Mutating a minibinder against a bacterial dehydrogenase

The starting design was a 71-residue minibinder, set against a bacterial dehydrogenase with its first helix lying across a largely hydrophobic surface. All structures and binding changes described here are computed predictions, not experimental observations.

Target sequence: MNSMYFEDFKIGQKFTTLTRTITDTDITDFVELTGISSPLFMDEEFAKKSIHKGRIAPGPLTFSLAMGLFTRLGIFEETVMAFLGMDGMRLSVPIKPGDTIRVEIEITEKKETKKQDRGVIKEKYRVINQRDETVMMYEMSHLTKRRQ

Starting binder: SEFDLMSESEKLWIAAIYGLYILKFNKDKESVPFKFDGKDYKISYDENGKALLSLFEGDEVKTYRLEDIFS

Folding the sequences together gives this model.
């Protein structure tokens, strides 16, 4: 799919990514790279005694992999001008090693701007596991090129 | 509000990292302003390539190294 201009988006338009399995190695590598750590991520004995009954992925890792899947759609690659903000982020269901995710995206708003070479697109993201549970939700807004 | 497994620091880190990703596609810019949780932020790099996160509150600007928001 090629990059989409402001005019190409329609409110209610939906996109679905390919899938990606989250692994033990992903968790270990992410913690080592970022320093974002918890016994829930790294200590099997601690995590087994928790309400999750096993280690879980850090929320930021799940988001990072979800956005990797989203970027492969190629929707904003050449048309994004700015990231305007993020809102409403929730992680409701833990991701465990071996879980597989996809992302479903809905265009929720289009707003014209005073400068007519651009516009604002608002998108709602749902990260969904192999059991069709919504594990994470967030909204983002982007300043997007208009066609000349 | 709904049950949530992420801290506010984790969410802020997410928004900031996405800002850095977007910065790669705007090569003539040195920073990316964004809103998070109703507040105005900016993400940039220092002269050594380290990520800097700035929070704007009225006339004041507070700048942190991104790596330090978890400490």
């Amino acid at each position: 799919m090629n990059s989409m201009y402001f005019e190409d988006f329609k409110i209610g338009q939906k996109f679905t990514t390919l899938t990606r399995t989250i692994t033990d190695t992903d968790i270990t590598d992410f913690v080592e790279l970022t320093g974002i750590s918890s016994p829930l991520f790294m200590d099997e004995e601690f995590a087994k005694k928790s309400i999750h009954k096993g280690r879980i992925a850090p929320g930021p890792l799940t988001f990072s992999l979800a956005m990797g899947l989203f970027t492969r759609l190629g929707i904003f690659e050449e048309t994004v001008m700015a990231f305007l903000g993020m809102d409403g982020m929730r992680l409701s269901v833990p991701i465990k090693p071996g879980d597989t995710i996809r992302v479903e995206i809905e265009i929720t708003e289009k707003k014209e701007t005073k400068k007519q070479d651009r516009g604002v697109i608002k998108e709602k993201y749902r990260v969904i596991n192999q059991r069709d549970e919504t594990v994470m939700m967030y909204e983002m807004s982007h300043l997007t090129k208009r066609r000349q | 509000s709904e049950f949530d497994l992420m801290s506010e620091s984790e969410k802020l880190w997410i928004a900031a990292i996405y800002g850095l990703y977007i910065l790669k596609f705007n090569k003539d810019k040195e920073s990316v302003p964004f809103k998070f949780d109703g507040k105005d932020y900016k993400i940039s790099y220092d002269e050594n390539g380290k990520a800097l996160l700035s929070l704007f509150e009225g006339d004041e600007v507070k700048t942190y190294r991104l790596e330090d928001i978890f400490s």

The binder's N-terminal loop ran alongside the target's Leu91. From the helix, Trp13 rested against the target's Phe30, Thr34, Ile36 and Pro60. Farther along, binder Lys35 formed backbone hydrogen bonds with the target's Leu84 and Met86.

The first design made the mutation Lys11Met in the helix, where the lysine lay against the target's Met89 and hydrogen-bonded to its backbone. With this mutation, the binder was predicted to bind far less avidly than the starting design. No reliable pose emerged. Methionine has a similar reach but cannot donate that hydrogen bond, which probably helped locate the helix.

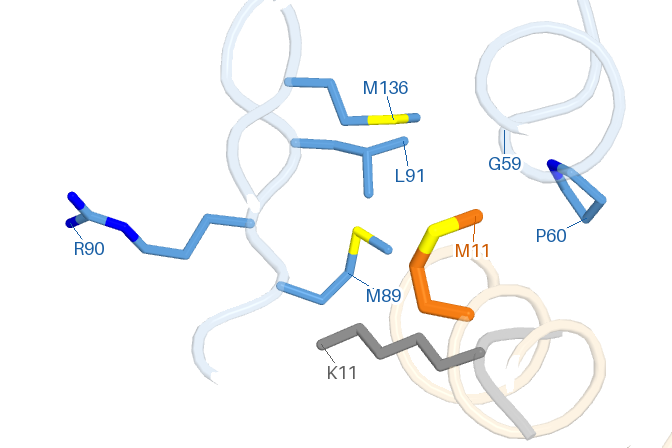
Lys11Met near the target's Met89, Arg90 and Leu91, with the old side chain gray, the new one orange and target residues blue. Dashes in these pictures mark polar contacts in a single prediction; the text follows the consensus of the predictions, so the two can differ.

Next came two helix mutations, Ile14Met and Tyr18Ile. Ile14 had touched the target's Pro60, Phe63, Met86 and Met89, while Tyr18 had contacted Met67, Phe83, Met140 and His142, hydrogen-bonding to the histidine. Relative to the starting design, the pair made a poorer predicted binder. Its placement was uncertain, and although losing tyrosine's ring and hydroxyl is a plausible cause, the two effects cannot be separated.

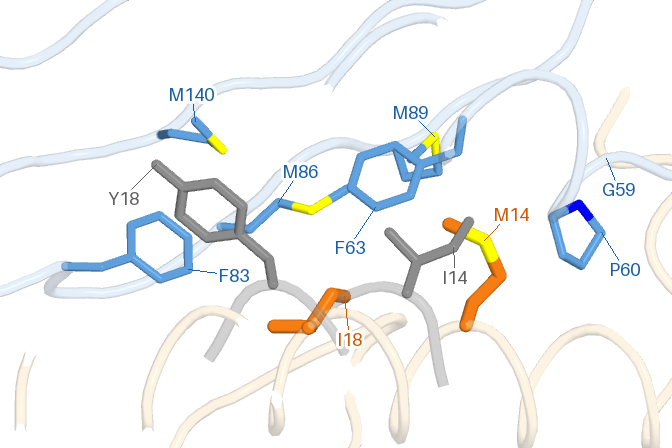
Ile14Met and Tyr18Ile among the target's Pro60, Phe63, Phe83, Met86, Met89 and Met140.

Gly19Ala added a methyl group where the helix only grazed the target's Phe83. This variant was expected to bind about as well as the starting design. Alanine did rest against the ring, but apparently too little surface was buried to matter.

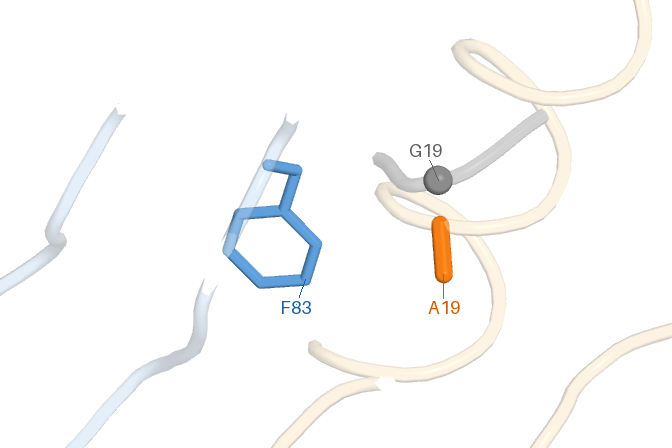
Gly19Ala beside the target's Phe83.

Tyr18Ser replaced only the tyrosine that reached the target's Met140 and His142. With serine there, the binder was predicted to bind much less avidly than the starting design. The complex again had no dependable pose. Serine keeps a hydroxyl, but is presumably too short to reach the histidine or fill the hydrophobic space around it.

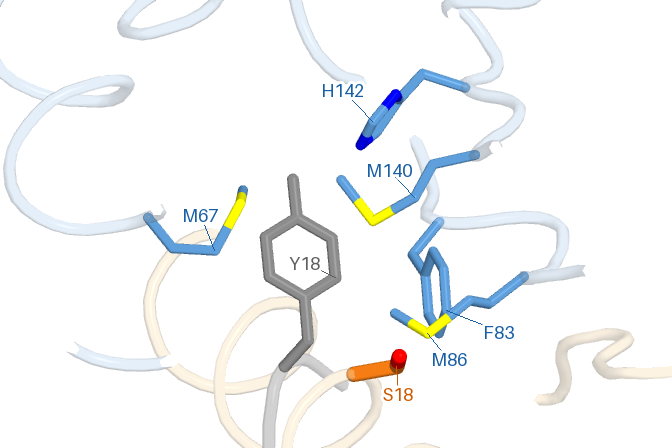
Tyr18Ser, laid onto the earlier design's pose, with the target's Met67, Phe83, Met140 and His142.

Asp37Glu lengthened an acidic loop residue that skimmed the target's Met86. Relative to the starting design, it made a better predicted binder, and became the best design so far. Glutamate only brushed the target's Met86 and Asp87, so the contacts do not explain the gain.

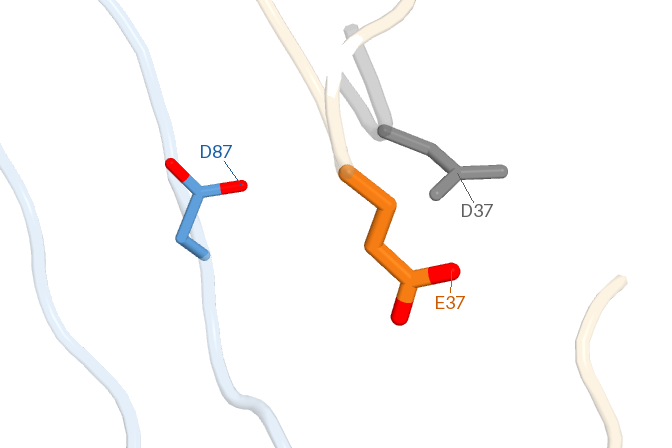
Asp37Glu near the target's Asp87.

Glu2Val changed an N-terminal residue in faint contact with the target's Arg90. The variant was expected to bind about as well as the best design so far, and was not kept. Valine settled against the target's Leu91 and the pose shifted. Binder Ile17 gained contacts with the target's Pro60 and Phe63, while binder Asp4 lost its hold on Arg90 and Leu91. The gains and losses may have cancelled.

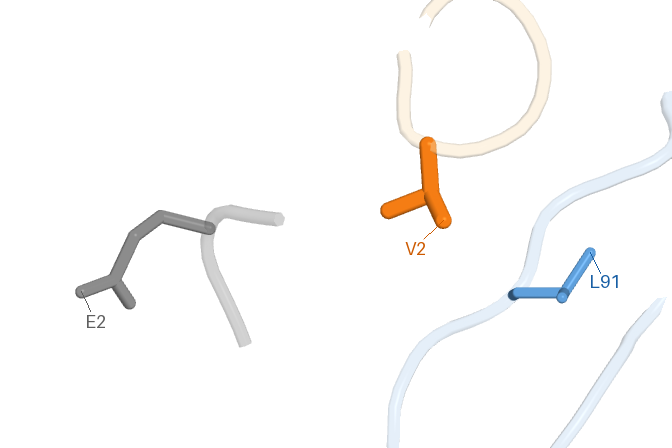
Glu2Val beside the target's Leu91, with the old binder laid onto the new pose.

Phe3Asn replaced the neighboring ring, which hardly touched the target's Arg90, Leu91 and Ser92. With asparagine, the binder was predicted to bind much as before, and phenylalanine stayed. The contacts remained just as faint, suggesting that this side chain contributed little.

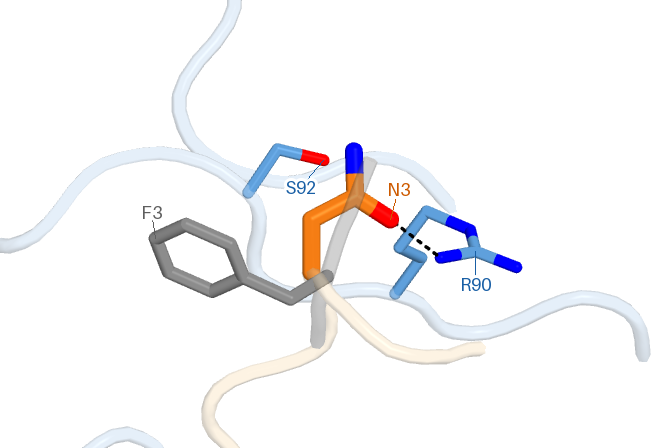
Phe3Asn near the target's Arg90 and Ser92.

Ile14Ala and Gly19Gln came together, shrinking the residue against the target's Pro60, Phe63, Met86 and Met89 and enlarging the one near Phe83. Relative to the best design so far, they made a better predicted binder, and both were carried forward with Glu37. Ala14 kept contact with the target's Phe63, Gln19 lay against Phe83, and binder Met6 gained Pro60 while losing Met136. Redistributing the bulk may have seated the helix better, though this design cannot credit either mutation alone.

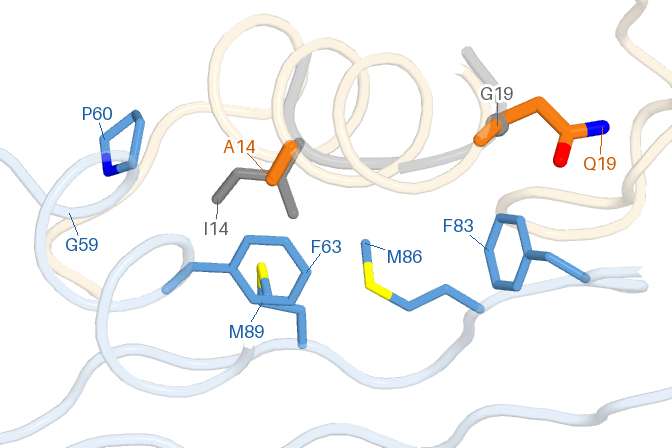
Ile14Ala and Gly19Gln with the target's Pro60, Phe63, Phe83, Met86 and Met89.

Tyr21Val and Phe25Pro removed two helix rings that rested on the target's Thr71 and Glu77, respectively. The variant was predicted to bind less avidly than the best design so far. Neither replacement held a steady contact, and binder Ile22 lost the target's Val80, Ala82 and Phe83. Shorter side chains, proline's tendency to disrupt helices, or both could be responsible.

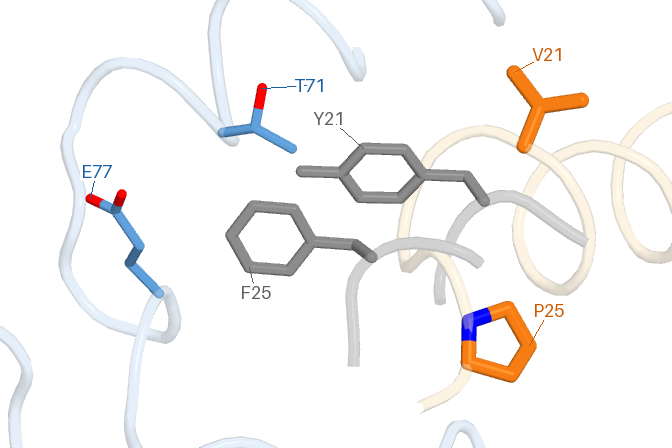
Tyr21Val and Phe25Pro opposite the target's Thr71 and Glu77.

Leu5Phe enlarged a loop residue that touched the target's His52, Leu91 and Pro94 and shared a backbone hydrogen bond with Leu91. With phenylalanine, the binder was expected to bind about as before, so leucine remained. The ring preserved those interactions and added the target's Ser92, suggesting that either hydrophobic side chain fits.

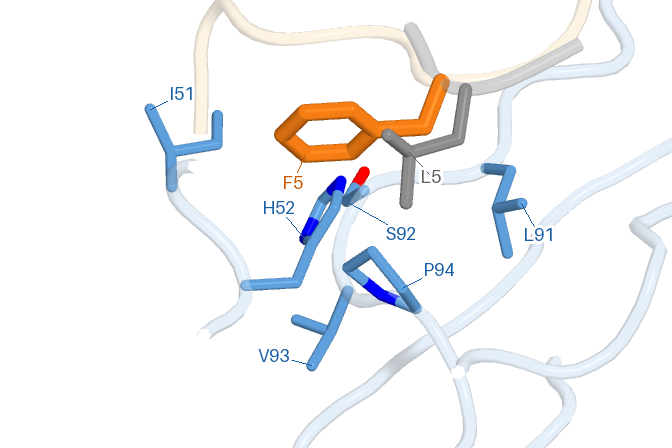
Leu5Phe among the target's His52, Leu91, Ser92 and Pro94.

Met6Phe altered the next loop residue, nestled among the target's Gly59, Pro60, Met89 and Leu91. Relative to the best design so far, it made a poorer predicted binder. Phenylalanine kept those neighbors and also reached the target's Met136, so lost contacts were not the evident cause. A rigid ring may fit this recess less comfortably than flexible methionine.

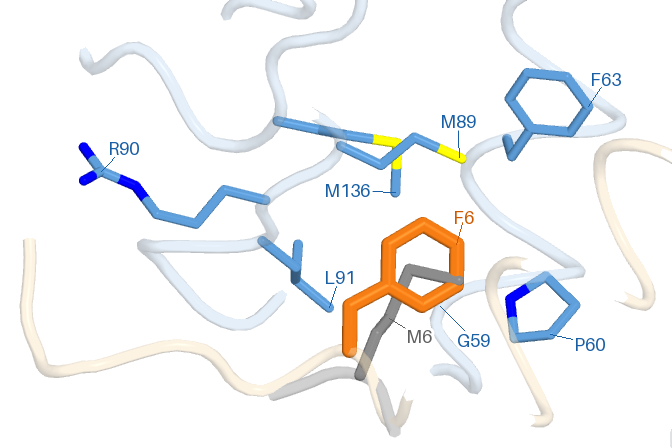
Met6Phe among the target's Gly59, Pro60, Met89, Leu91 and Met136.

Gln19Phe put a ring in place of the glutamine lying on the target's Phe83. The variant was expected to bind less avidly than the best design so far. Phenylalanine reached the target's Gly85 too, but binder Tyr18 lost its hydrogen bond to His142, and binder Phe3 its backbone bond to Arg90. The bulk may have nudged the helix out of position, outweighing contacts gained elsewhere.

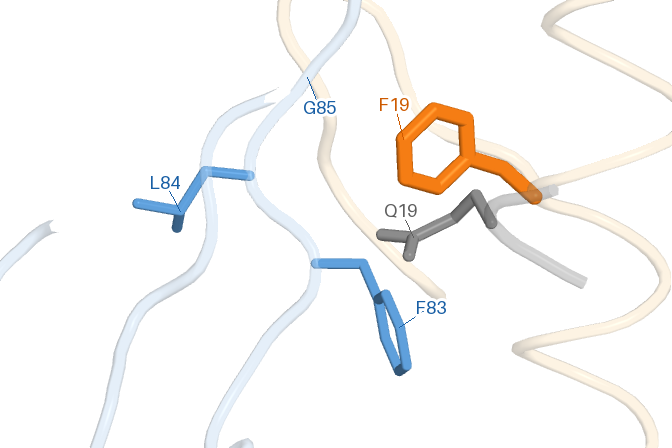
Gln19Phe beside the target's Phe83, Leu84 and Gly85.

Phe70Tyr added a hydroxyl to the C-terminal ring resting on the target's Ile36. With tyrosine, the binder was predicted to bind much as before, and the mutation was dropped. The new side chain hydrogen-bonded to the backbone of the target's Thr34 and also touched Gly35. Perhaps that bond merely replaced one to water.

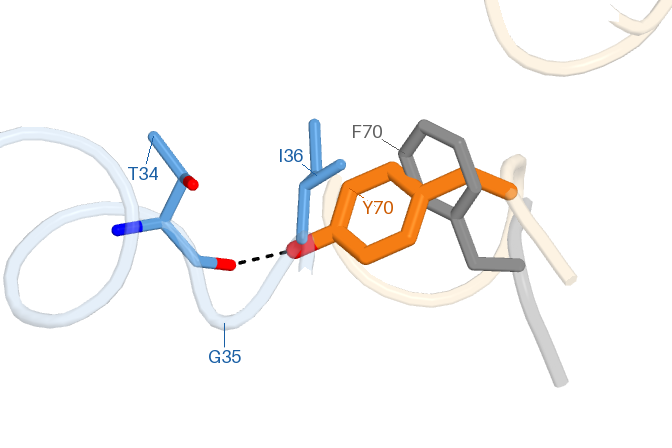
Phe70Tyr near the target's Thr34, Gly35 and Ile36.

Val32Asp introduced a charge in a loop that scarcely met the target's Ala82. Relative to the best design so far, it made an equivalent predicted binder, and was set aside. Aspartate was just as distant, and probably remained solvated.

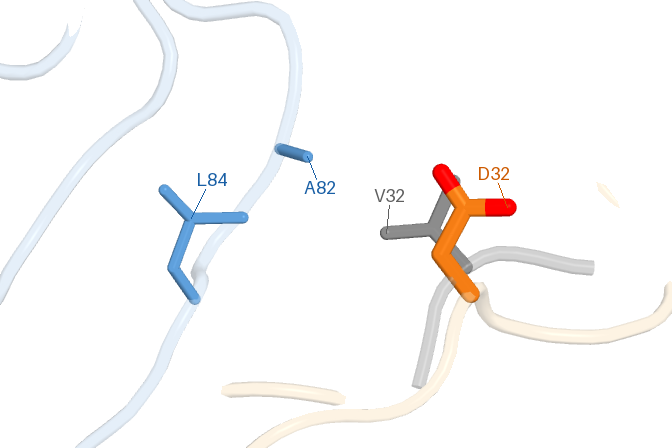
Val32Asp near the target's Ala82 and Leu84.

Phe3Asp was paired with Gln19Gly. By now Phe3 touched the target's Ser92 and made a backbone hydrogen bond to Arg90, while Gln19 lay on Phe83. The variant was expected to bind about as well as the best design so far, which stayed unchanged. Both new residues made only glancing contact. This hints that Ala14 mattered more than Gln19 in the earlier gain, although the accompanying mutation at position 3 leaves that unsettled.

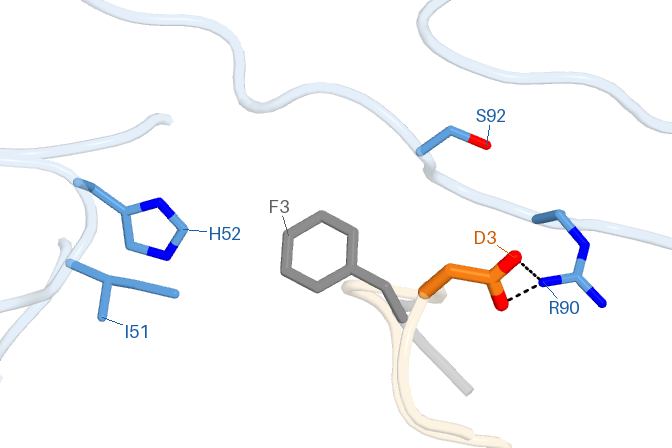
Phe3Asp near the target's His52, Arg90 and Ser92.

Phe25Lys replaced the helix ring lying against the target's Glu77. With lysine, the binder was predicted to bind more avidly, and this became the best design so far. Lysine touched the target's Glu77 and Val80 and hydrogen-bonded to the Glu77 backbone. Binder Gln19 and Asn26 also gained hydrogen bonds, to the backbones of the target's Phe83 and Val80, respectively. A long, positively charged donor probably suits this acidic loop better than an aromatic ring.

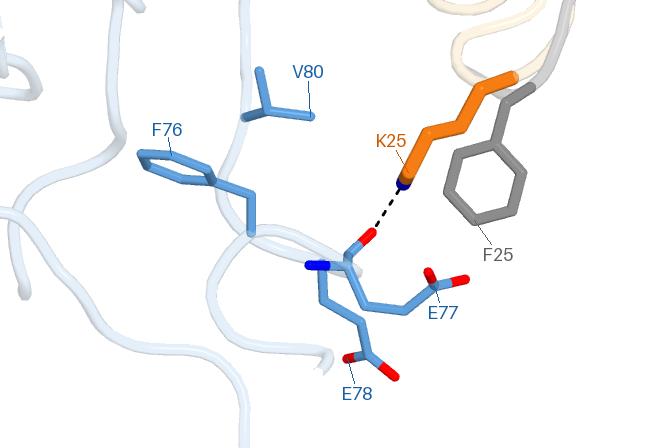
Phe25Lys beside the target's Phe76, Glu77, Glu78 and Val80.

That design was the best overall, combining Ile14Ala, Gly19Gln, Phe25Lys and Asp37Glu. It had a confidently modelled interface and was predicted to bind far better than the start.

Final binder: SEFDLMSESEKLWAAAIYQLYILKKNKDKESVPFKFEGKDYKISYDENGKALLSLFEGDEVKTYRLEDIFS

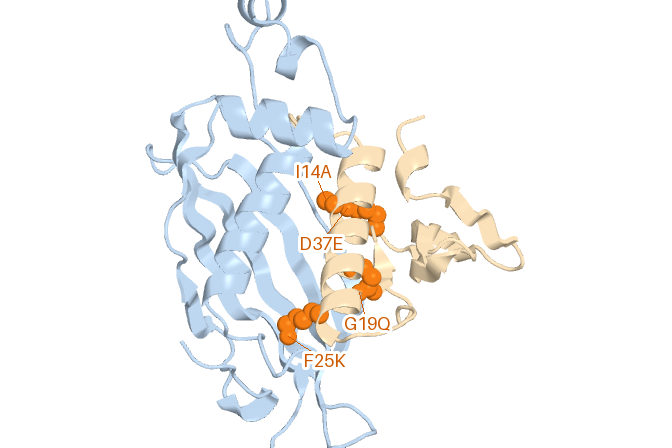
The final complex, with the target pale blue, the binder pale orange and side chains that differ from the start shown as orange spheres.

For this target, the predictions favor a helix anchored by Lys11, bonding to the target's Met89 backbone, and Tyr18, filling the hydrophobic site at the target's His142. They favor flexible methionine at binder position 6, leucine or phenylalanine at 5, lysine at 25 and, more tentatively, alanine at 14. Glutamate at 37 was preferred for unclear reasons, despite lying near the like charge of the target's Asp87. Binder Trp13 and the backbone pairing at Lys35 remained part of the interface but were never varied. Binder positions 2, 3, 32 and 70 tolerated the replacements tried.

The predictions argue against removing the hydrogen-bond donor at 11, shortening Tyr18, placing phenylalanine at 6 or 19, or combining valine at 21 with proline at 25. They appear to favor well-fitted side chains that reach the target's exposed backbone over added hydrophobic bulk.